Client: My target is a DUF98 domain-containing protein from Okeania: MRNILAFLTKFGSIDRDIWQLQLSKGEKVIERKIFLKGKISSRNYIYAESILALERLEENFRKELLETQTPIGKVWRQQRIETFKEIVETGKKPVGELSKYFSVPPESNLLFRSYCVLTNGKSVMMITEHFPESYFLED

My starting nanobody is: QVQLVESGGGLVQPRGSLRLSCAASGFTSSISWTSWYRQAPGKEREMVSTIRIDDGKANYSDSVKGRFTISRDNAKNTVYLHMNSLKPEDTAVYYCNARTRGDTPWGQGTQVTVSS

Structure prediction before any mutation:
């Protein structure tokens, strides 16, 4: 079991284009920032940012997501919605402001990957996961 | 209400070039992005490139960066994919897709085969 710590959840219009989703500025989204902690070590292992394109969701799905505290993955399972994932970008970048949350030096690097989640051939969400590079170098 | 037709596929030698066209008809003013996808036999469909229609800003998957160029001709309601330095692994059916506010229409696809 993993502990998920929600860092920020924001409903509103996206303030930039997201080419990975073909999402234009002004579209309605939920943006989330979360940390995943290890069960044993309590270290933050993953920092994830997600953008969910609300207007692309089916009405009943959107309503349940907005009106309940049910995690999106659980809603997909309960409604038997098949999801599909497509990697759209990987890379490395400085840890920056996340250094304090990972307890690593600010000049350290994060490895990252971005992927889109598709339902019925339609991209509905982008997730970018970040991993401290140094955690892998210590082992 | 938007229809897309791909054309320009064919057989080409490795390191060759090919230009695909995606012609849009219907309510074309509703299109905000046009994208190219491809699907090889036995594989999942993958994004190749996308272009924002109003300003022409282009983006590419890592697998085609530096080899493929997407462009638009708004007067003709057509988006092009210029494919250079083609490799056998580029062999696939290529589909175009349009983003509108309400739906995401697809074309029927055009076959590209890269063989020696």
């Amino acid at each position: 079991m993993r502990n998920i710590l929600a860092f920020l959840t924001k409903f509103g219009s996206i303030d930039r284009d997201i080419w990975q989703l073909q999402l234009s500025k002004g579209e309605k989204v939920i943006e989330r920032k979360i940390f995943l902690k290890g069960k044993i070590s309590s270290r933050n292992y993953i920092y994830a940012e997600s953008i969910l394109a609300l207007e692309r969701l089916e009405e009943n799905f959107r309503k349940e997501l907005l009106e309940t505290q049910t995690p999106i993955g659980k809603v997909w399972r309960q409604q038997r919605i098949e999801t599909f994932k497509e990697i759209v970008e990987t890379g490395k970048k400085p840890v920056g402001e996340l250094s304090k949350y990972f307890s690593v030096p600010p000049e350290s690097n994060l490895l990252f990957r971005s992927y889109c989640v598709l339902t019925n051939g339609k991209s509905v969400m982008m997730i970018t996961e970040h991993f401290p590079e140094s955690y892998f170098l210590e082992d | 209400q938007v229809q897309l037709v791909e054309s320009g596929g064919g057989l080409v030698q490795p390191r060759g070039s090919l230009r695909l066209s995606c012609a849009a008809s219907g309510f074309t003013s509703s299109i905000s992005w046009t994208s190219w996808y491809r699907q090889a036999p036995g594989k999942e469909r993958e994004m190749v490139s996308t272009i924002r229609i109003d300003d022409g800003k282009a983006n590419y998957s890592d697998s085609v960066k530096g080899r493929f160029t997407i462009s638009r001709d708004n007067a003709k309601n057509t988006v092009y994919l210029h494919m250079n330095s083609l490799k056998p692994e580029d062999t696939a059916v290529y589909y175009c897709n349009a983003r509108t506010r309400g739906d995401t229409p697809w074309g029927q696809g055009t076959q590209v085969t890269v063989s020696s």

Where do they meet?

Consultant: The site includes target residues D17, W19, Q20, Q22, L23 and S24, with R56 nearby. The binder's W33, in CDR1, lies across much of this patch. Numbering is sequential along each chain, not an antibody scheme. Structures and outcomes alike are computed, with no assay behind them.

Client: What about swapping the binder's R to D at position 99 and R to F at position 101?

Consultant: That mutant scores far below the start, which remains our baseline. In CDR3, R99 sits near the target's like-charged R56, and R101 forms a salt bridge with target E55. Losing that bridge may matter, but no reliable pose emerges to show it.

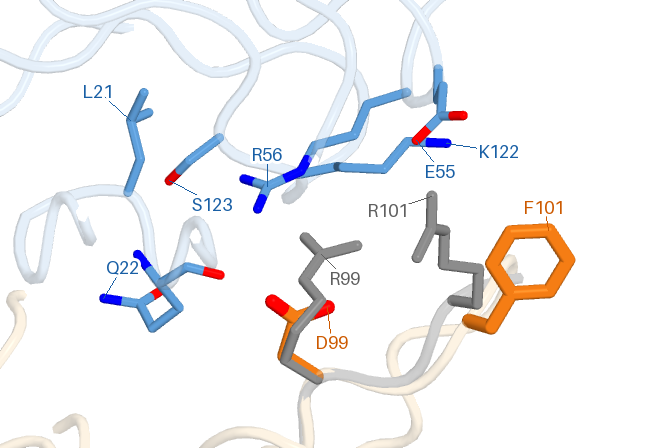
R to D at position 99 and R to F at position 101, overlaid on the baseline pose near target E55 and R56, with old side chains gray, new ones orange and target residues blue. Dashes in these pictures mark polar contacts in a single prediction; only those that persist from model to model count as bonds in the text.

Client: And S to Y at position 32 with S to I at position 35?

Consultant: Predicted affinity is lower. Position 32 makes no lasting contact either way. I35 leans more on target Q22, but its CDR1 neighbour W33 loses target D17, L23 and S24, so added bulk may displace that ring.

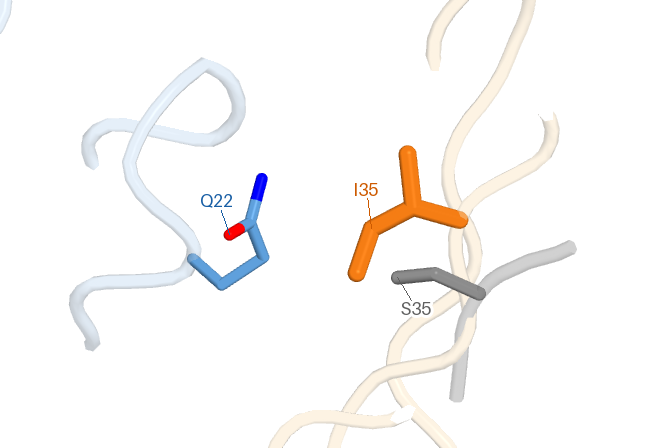
S to I at position 35, beside target Q22.

Client: T to W at position 50 and N to L at position 59?

Consultant: These are expected to hurt badly. Both original CDR2 residues rest against target W19. The mutant cannot be placed with confidence, perhaps because the new side chains fit poorly around that ring.

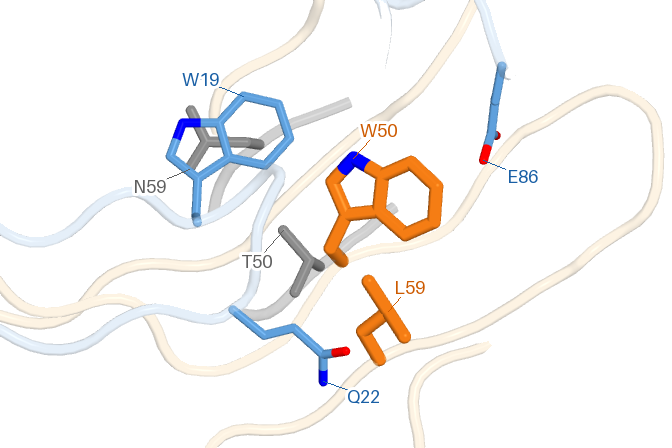
T to W at position 50 and N to L at position 59, near target W19.

Client: How about S to L at position 35, R to H at position 52 and R to Y at position 99?

Consultant: This mutant scores above the start and becomes the baseline. L35 lies against target Q22, and position 52 trades a salt bridge with target D17 for a hydrogen bond to target S24. Y99 keeps contact with the target's Q22 and R56, reaches its K122 and hydrogen-bonds to its S123. Removing a positive charge beside R56 plausibly helps, though the swaps share the credit.

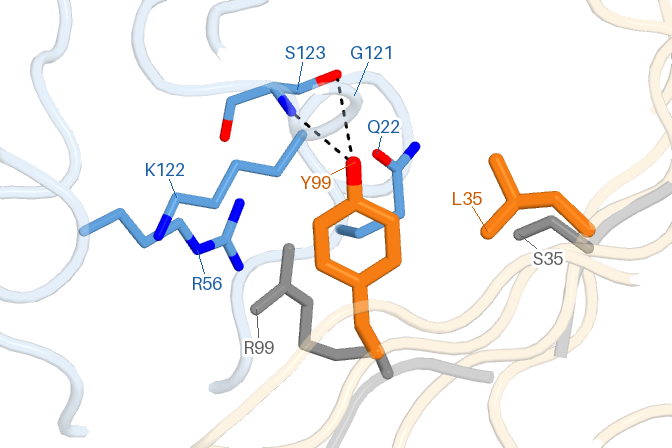
R to Y at position 99 and S to L at position 35, near target Q22, R56 and S123.

Client: H to N at position 52 and N to M at position 59?

Consultant: Predicted affinity is much lower. In the baseline, H52 hydrogen-bonds to target S24 and N59 to target W19. Methionine lacks asparagine's polar amide, but without a dependable pose the cause stays uncertain.

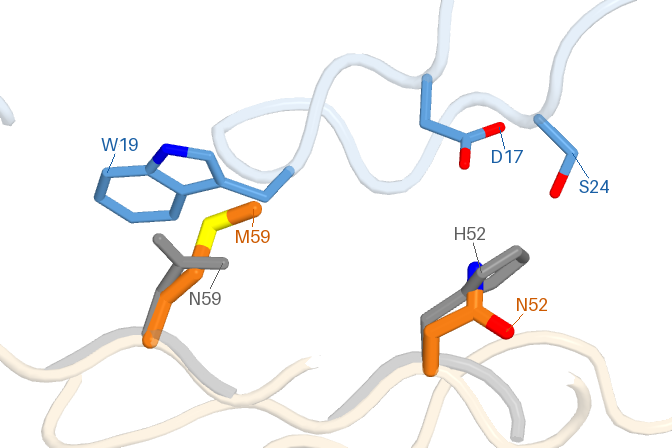
H to N at position 52 and N to M at position 59, overlaid near target W19 and S24.

Client: L to F at position 35 with N to H at position 59?

Consultant: The pair is predicted to be very damaging. H59 preserves the contacts with target W19, and F35 touches that ring as well as target Q22. However, the binder's Y99 loses its hydrogen bonds to target S123, suggesting that the larger residues shift the fit.

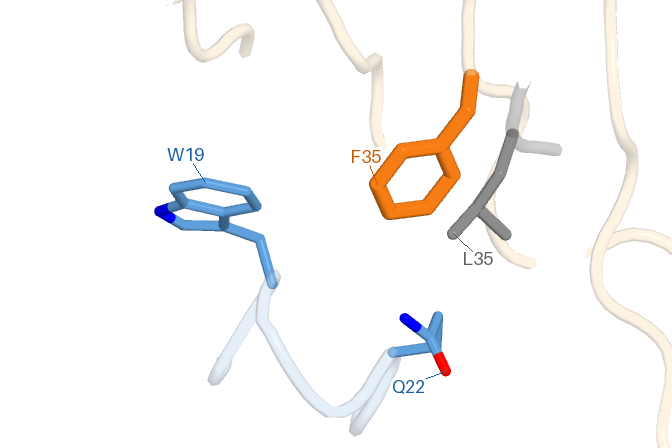
L to F at position 35, near target W19 and Q22.

Client: What of L to G at position 35 and H to K at position 52?

Consultant: They are expected to help, and both enter the baseline. K52 gives up the bond to target S24 for a salt bridge with target D17. G35 leaves target Q22, perhaps making room for the binder's Y37, which now hydrogen-bonds to it. Framework R45 gains a salt bridge with target E86, while R101 loses its bridge to target E55.

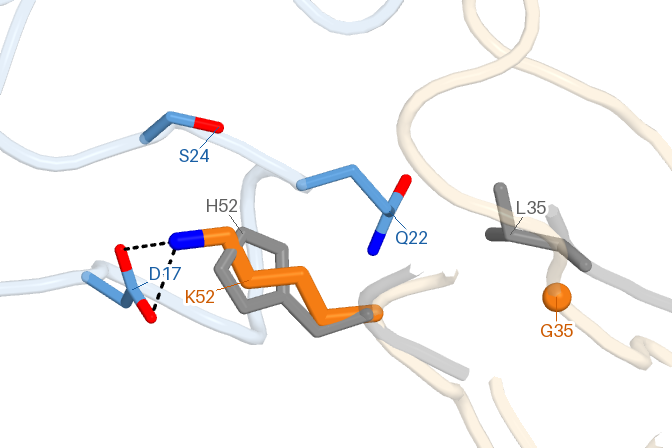
H to K at position 52 and L to G at position 35, near target D17 and Q22.

Client: K to Y at position 52, Y to T at position 99 and G to S at position 102?

Consultant: This scores far below the baseline, with no trustworthy pose. The charge facing target D17 goes, as does the ring reaching target K122; G102 has no stable contact to lose. The effects cannot be separated here.

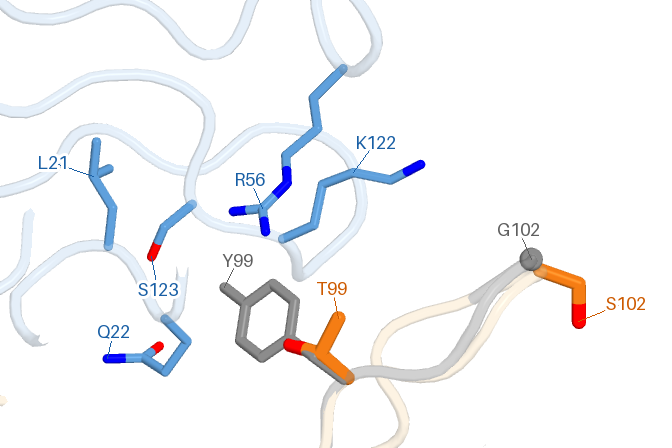
Y to T at position 99 and G to S at position 102, overlaid near target Q22 and K122.

Client: D to P at position 55 and N to I at position 59?

Consultant: Together they are predicted to be damaging. Proline removes a negative charge near target D17, and I59 touches target Q20 as well as W19. Yet the binder's M47 loses target W19 and its Y99 loses target K122, which may outweigh those gains.

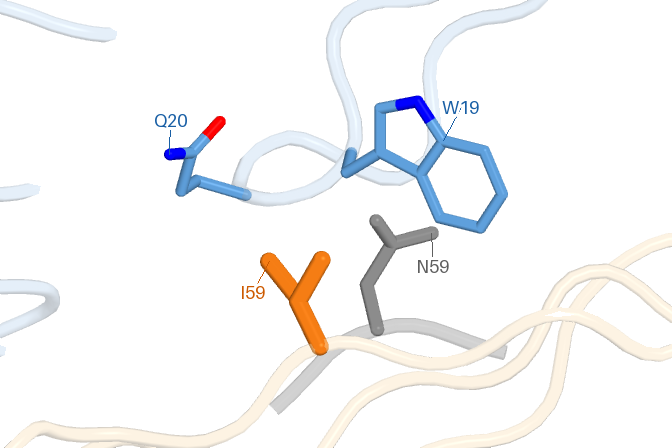
N to I at position 59, near target W19 and Q20.

Client: And W to F at position 33 with Y to R at position 99?

Consultant: Predicted affinity is far lower, and the binder's placement is unresolved. W33 hydrogen-bonds to target S24 and the backbone of target Q22, whereas phenylalanine's ring has no donor. Arginine probably also restores repulsion with target R56.

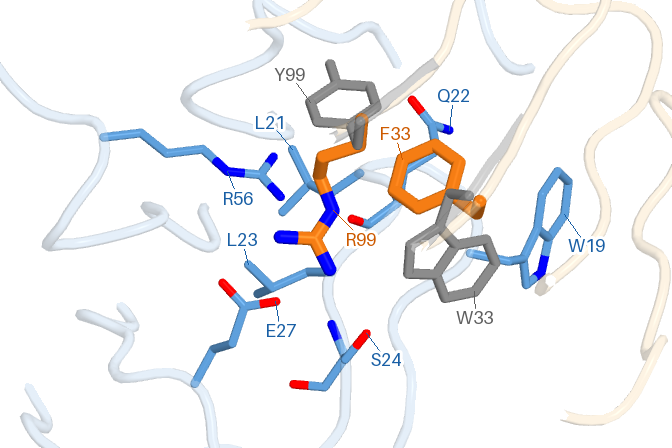
W to F at position 33 and Y to R at position 99, overlaid near target Q22, S24 and R56.

Client: T to Y at position 50, K to Y at position 52 and G to W at position 102?

Consultant: These are expected to hurt severely. No clear pose emerges, but Y50 may crowd target Q22, where threonine fits, and Y52 cannot keep the salt bridge to target D17. The part played by the binder's W102 is unknown.

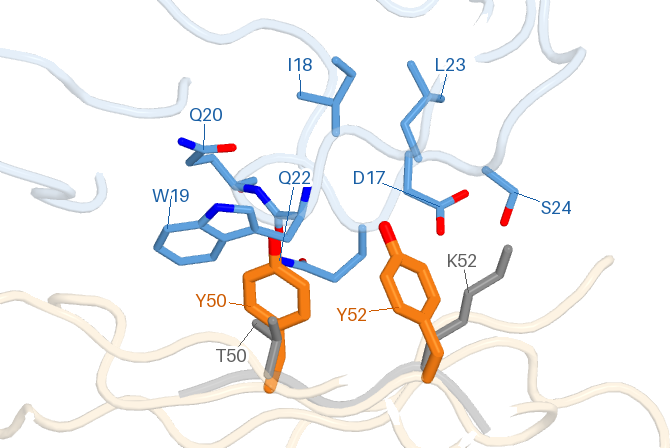
T to Y at position 50 and K to Y at position 52, overlaid near target D17, W19 and Q22.

Client: T to S at position 50 with N to L at position 59?

Consultant: The mutant scores far below the baseline. L59 still meets target W19, but S50, a methyl group smaller, only grazes target Q22. The binder's Y37 loses its bond to Q22 and Y99 loses target K122, so small changes seem to spread.

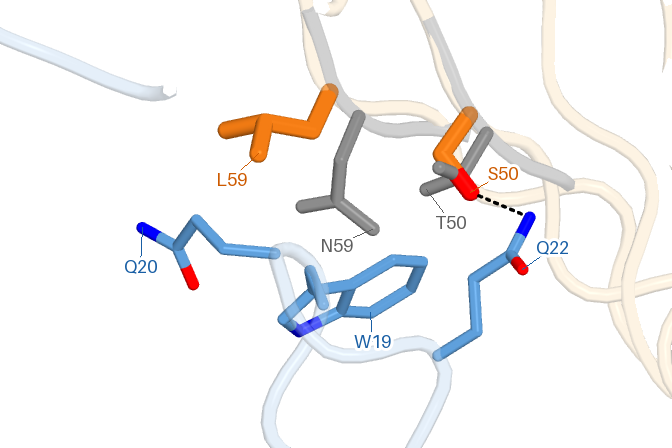
T to S at position 50 and N to L at position 59, near target W19 and Q22.

Client: N to H at position 97 and Y to E at position 99?

Consultant: That is predicted to be highly damaging. Position 97 only brushes target Q22 either way. E99 gains a salt bridge with target R56 but drops target K122 and S123, and the framework loses its backbone hydrogen bonds to target I87. One charge pair apparently cannot compensate.

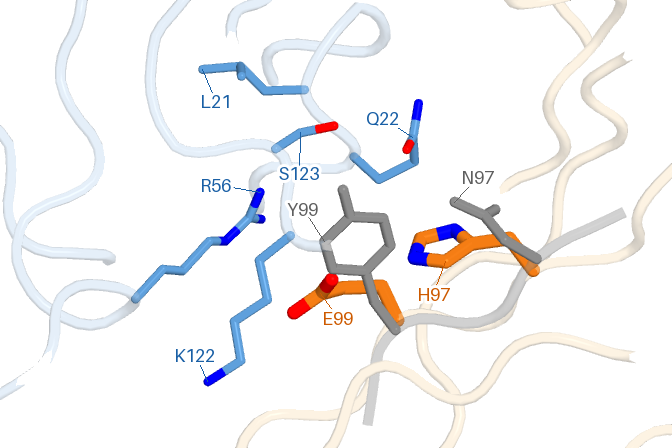
N to H at position 97 and Y to E at position 99, near target Q22 and R56.

Client: What about W to Q at position 33 and K to D at position 52?

Consultant: Predicted affinity is much lower, with no convincing pose. Glutamine lacks the broad ring covering target W19 and L23, and aspartate probably repels target D17 where lysine attracts it.

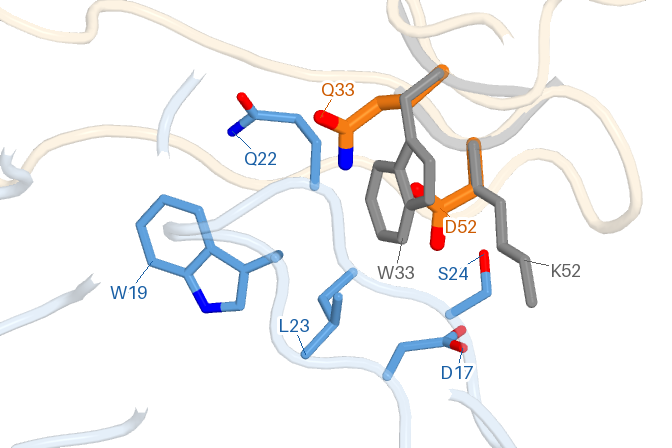
W to Q at position 33 and K to D at position 52, overlaid near target D17 and W19.

Client: T to L at position 50, D to Y at position 55 and G to K at position 102?

Consultant: They are expected to hurt greatly. All add bulk, at position 50 beside target Q22 and at 55 near target D17. Crowding is possible, but the pose is too uncertain to explain the result.

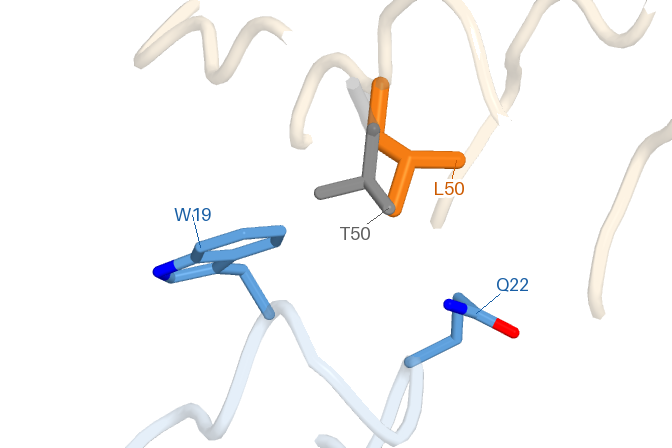
T to L at position 50, near target W19 and Q22.

Client: D to N at position 55 with Y to T at position 99?

Consultant: This pair is predicted to be advantageous and joins the baseline. N55 makes no lasting contact but removes a like charge near target D17. T99 exchanges tyrosine's reach to target R56, K122 and S123 for backbone and side-chain hydrogen bonds with target Q22. The binder's T50 now bonds to the backbone of target W19. The earlier loss involving T99 therefore probably depends on its accompanying swaps.

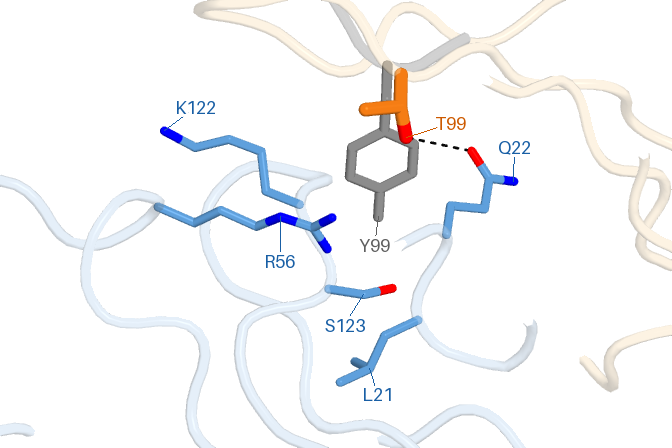
Y to T at position 99, near target Q22, R56 and S123.

Client: W to F at position 33 and N to L at position 59?

Consultant: It scores far below the baseline. F33 stays on the patch but loses target D17 and the hydrogen bonds to target Q22 and S24. L59 adds target Q20, while the binder's M47 and T50 lose their hold on target W19. Nonpolar contact seems a poor substitute here.

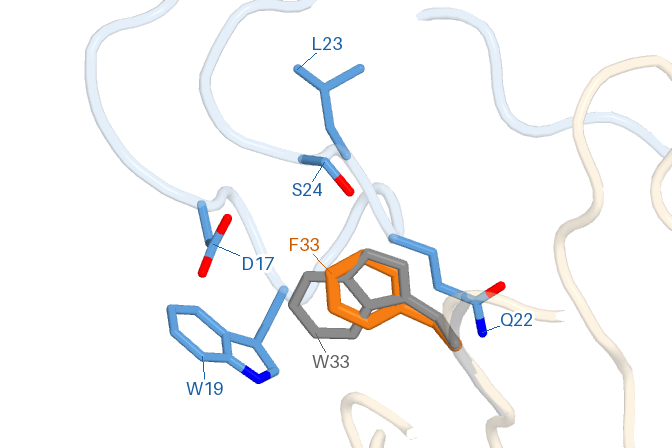
W to F at position 33, near target W19, Q22 and S24.

Client: Which design comes out best overall?

Consultant: The one carrying G35, K52, N55 and T99, with predicted affinity far higher than the start's: QVQLVESGGGLVQPRGSLRLSCAASGFTSSISWTGWYRQAPGKEREMVSTIKIDNGKANYSDSVKGRFTISRDNAKNTVYLHMNSLKPEDTAVYYCNATTRGDTPWGQGTQVTVSS

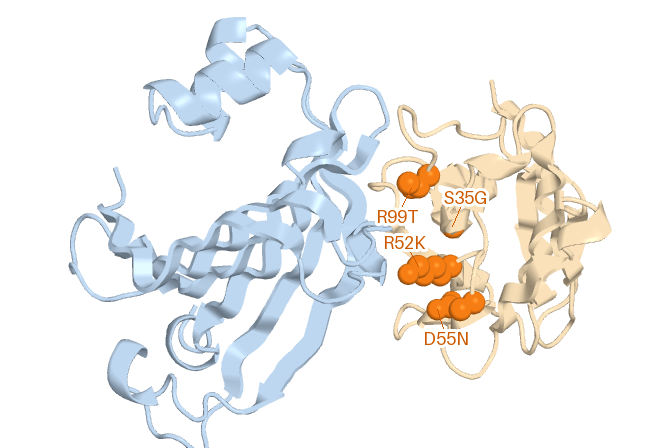
The final complex, with the target pale blue, the binder pale orange and changed side chains as orange spheres.

Client: So what does this target want from a binder?

Consultant: The predictions favor tryptophan at binder position 33, providing both broad contact and hydrogen bonds. Near target D17, they favor lysine at 52 with neutral asparagine at 55. Target Q22 takes hydrogen bonds from the binder's Y37, N97 and T99, with glycine at 35 apparently leaving room. The framework contributes too, as R45 and M47 pair their backbones with target I87.

They also favor keeping the modest, polar T50 and N59 beside target W19. Every mutant replacing binder W33, T50, N59 or G102 scores below its baseline, as does every one with an acid at 52 or 99. Those are the swaps to avoid, though none appears alone, so each individual preference is an inference.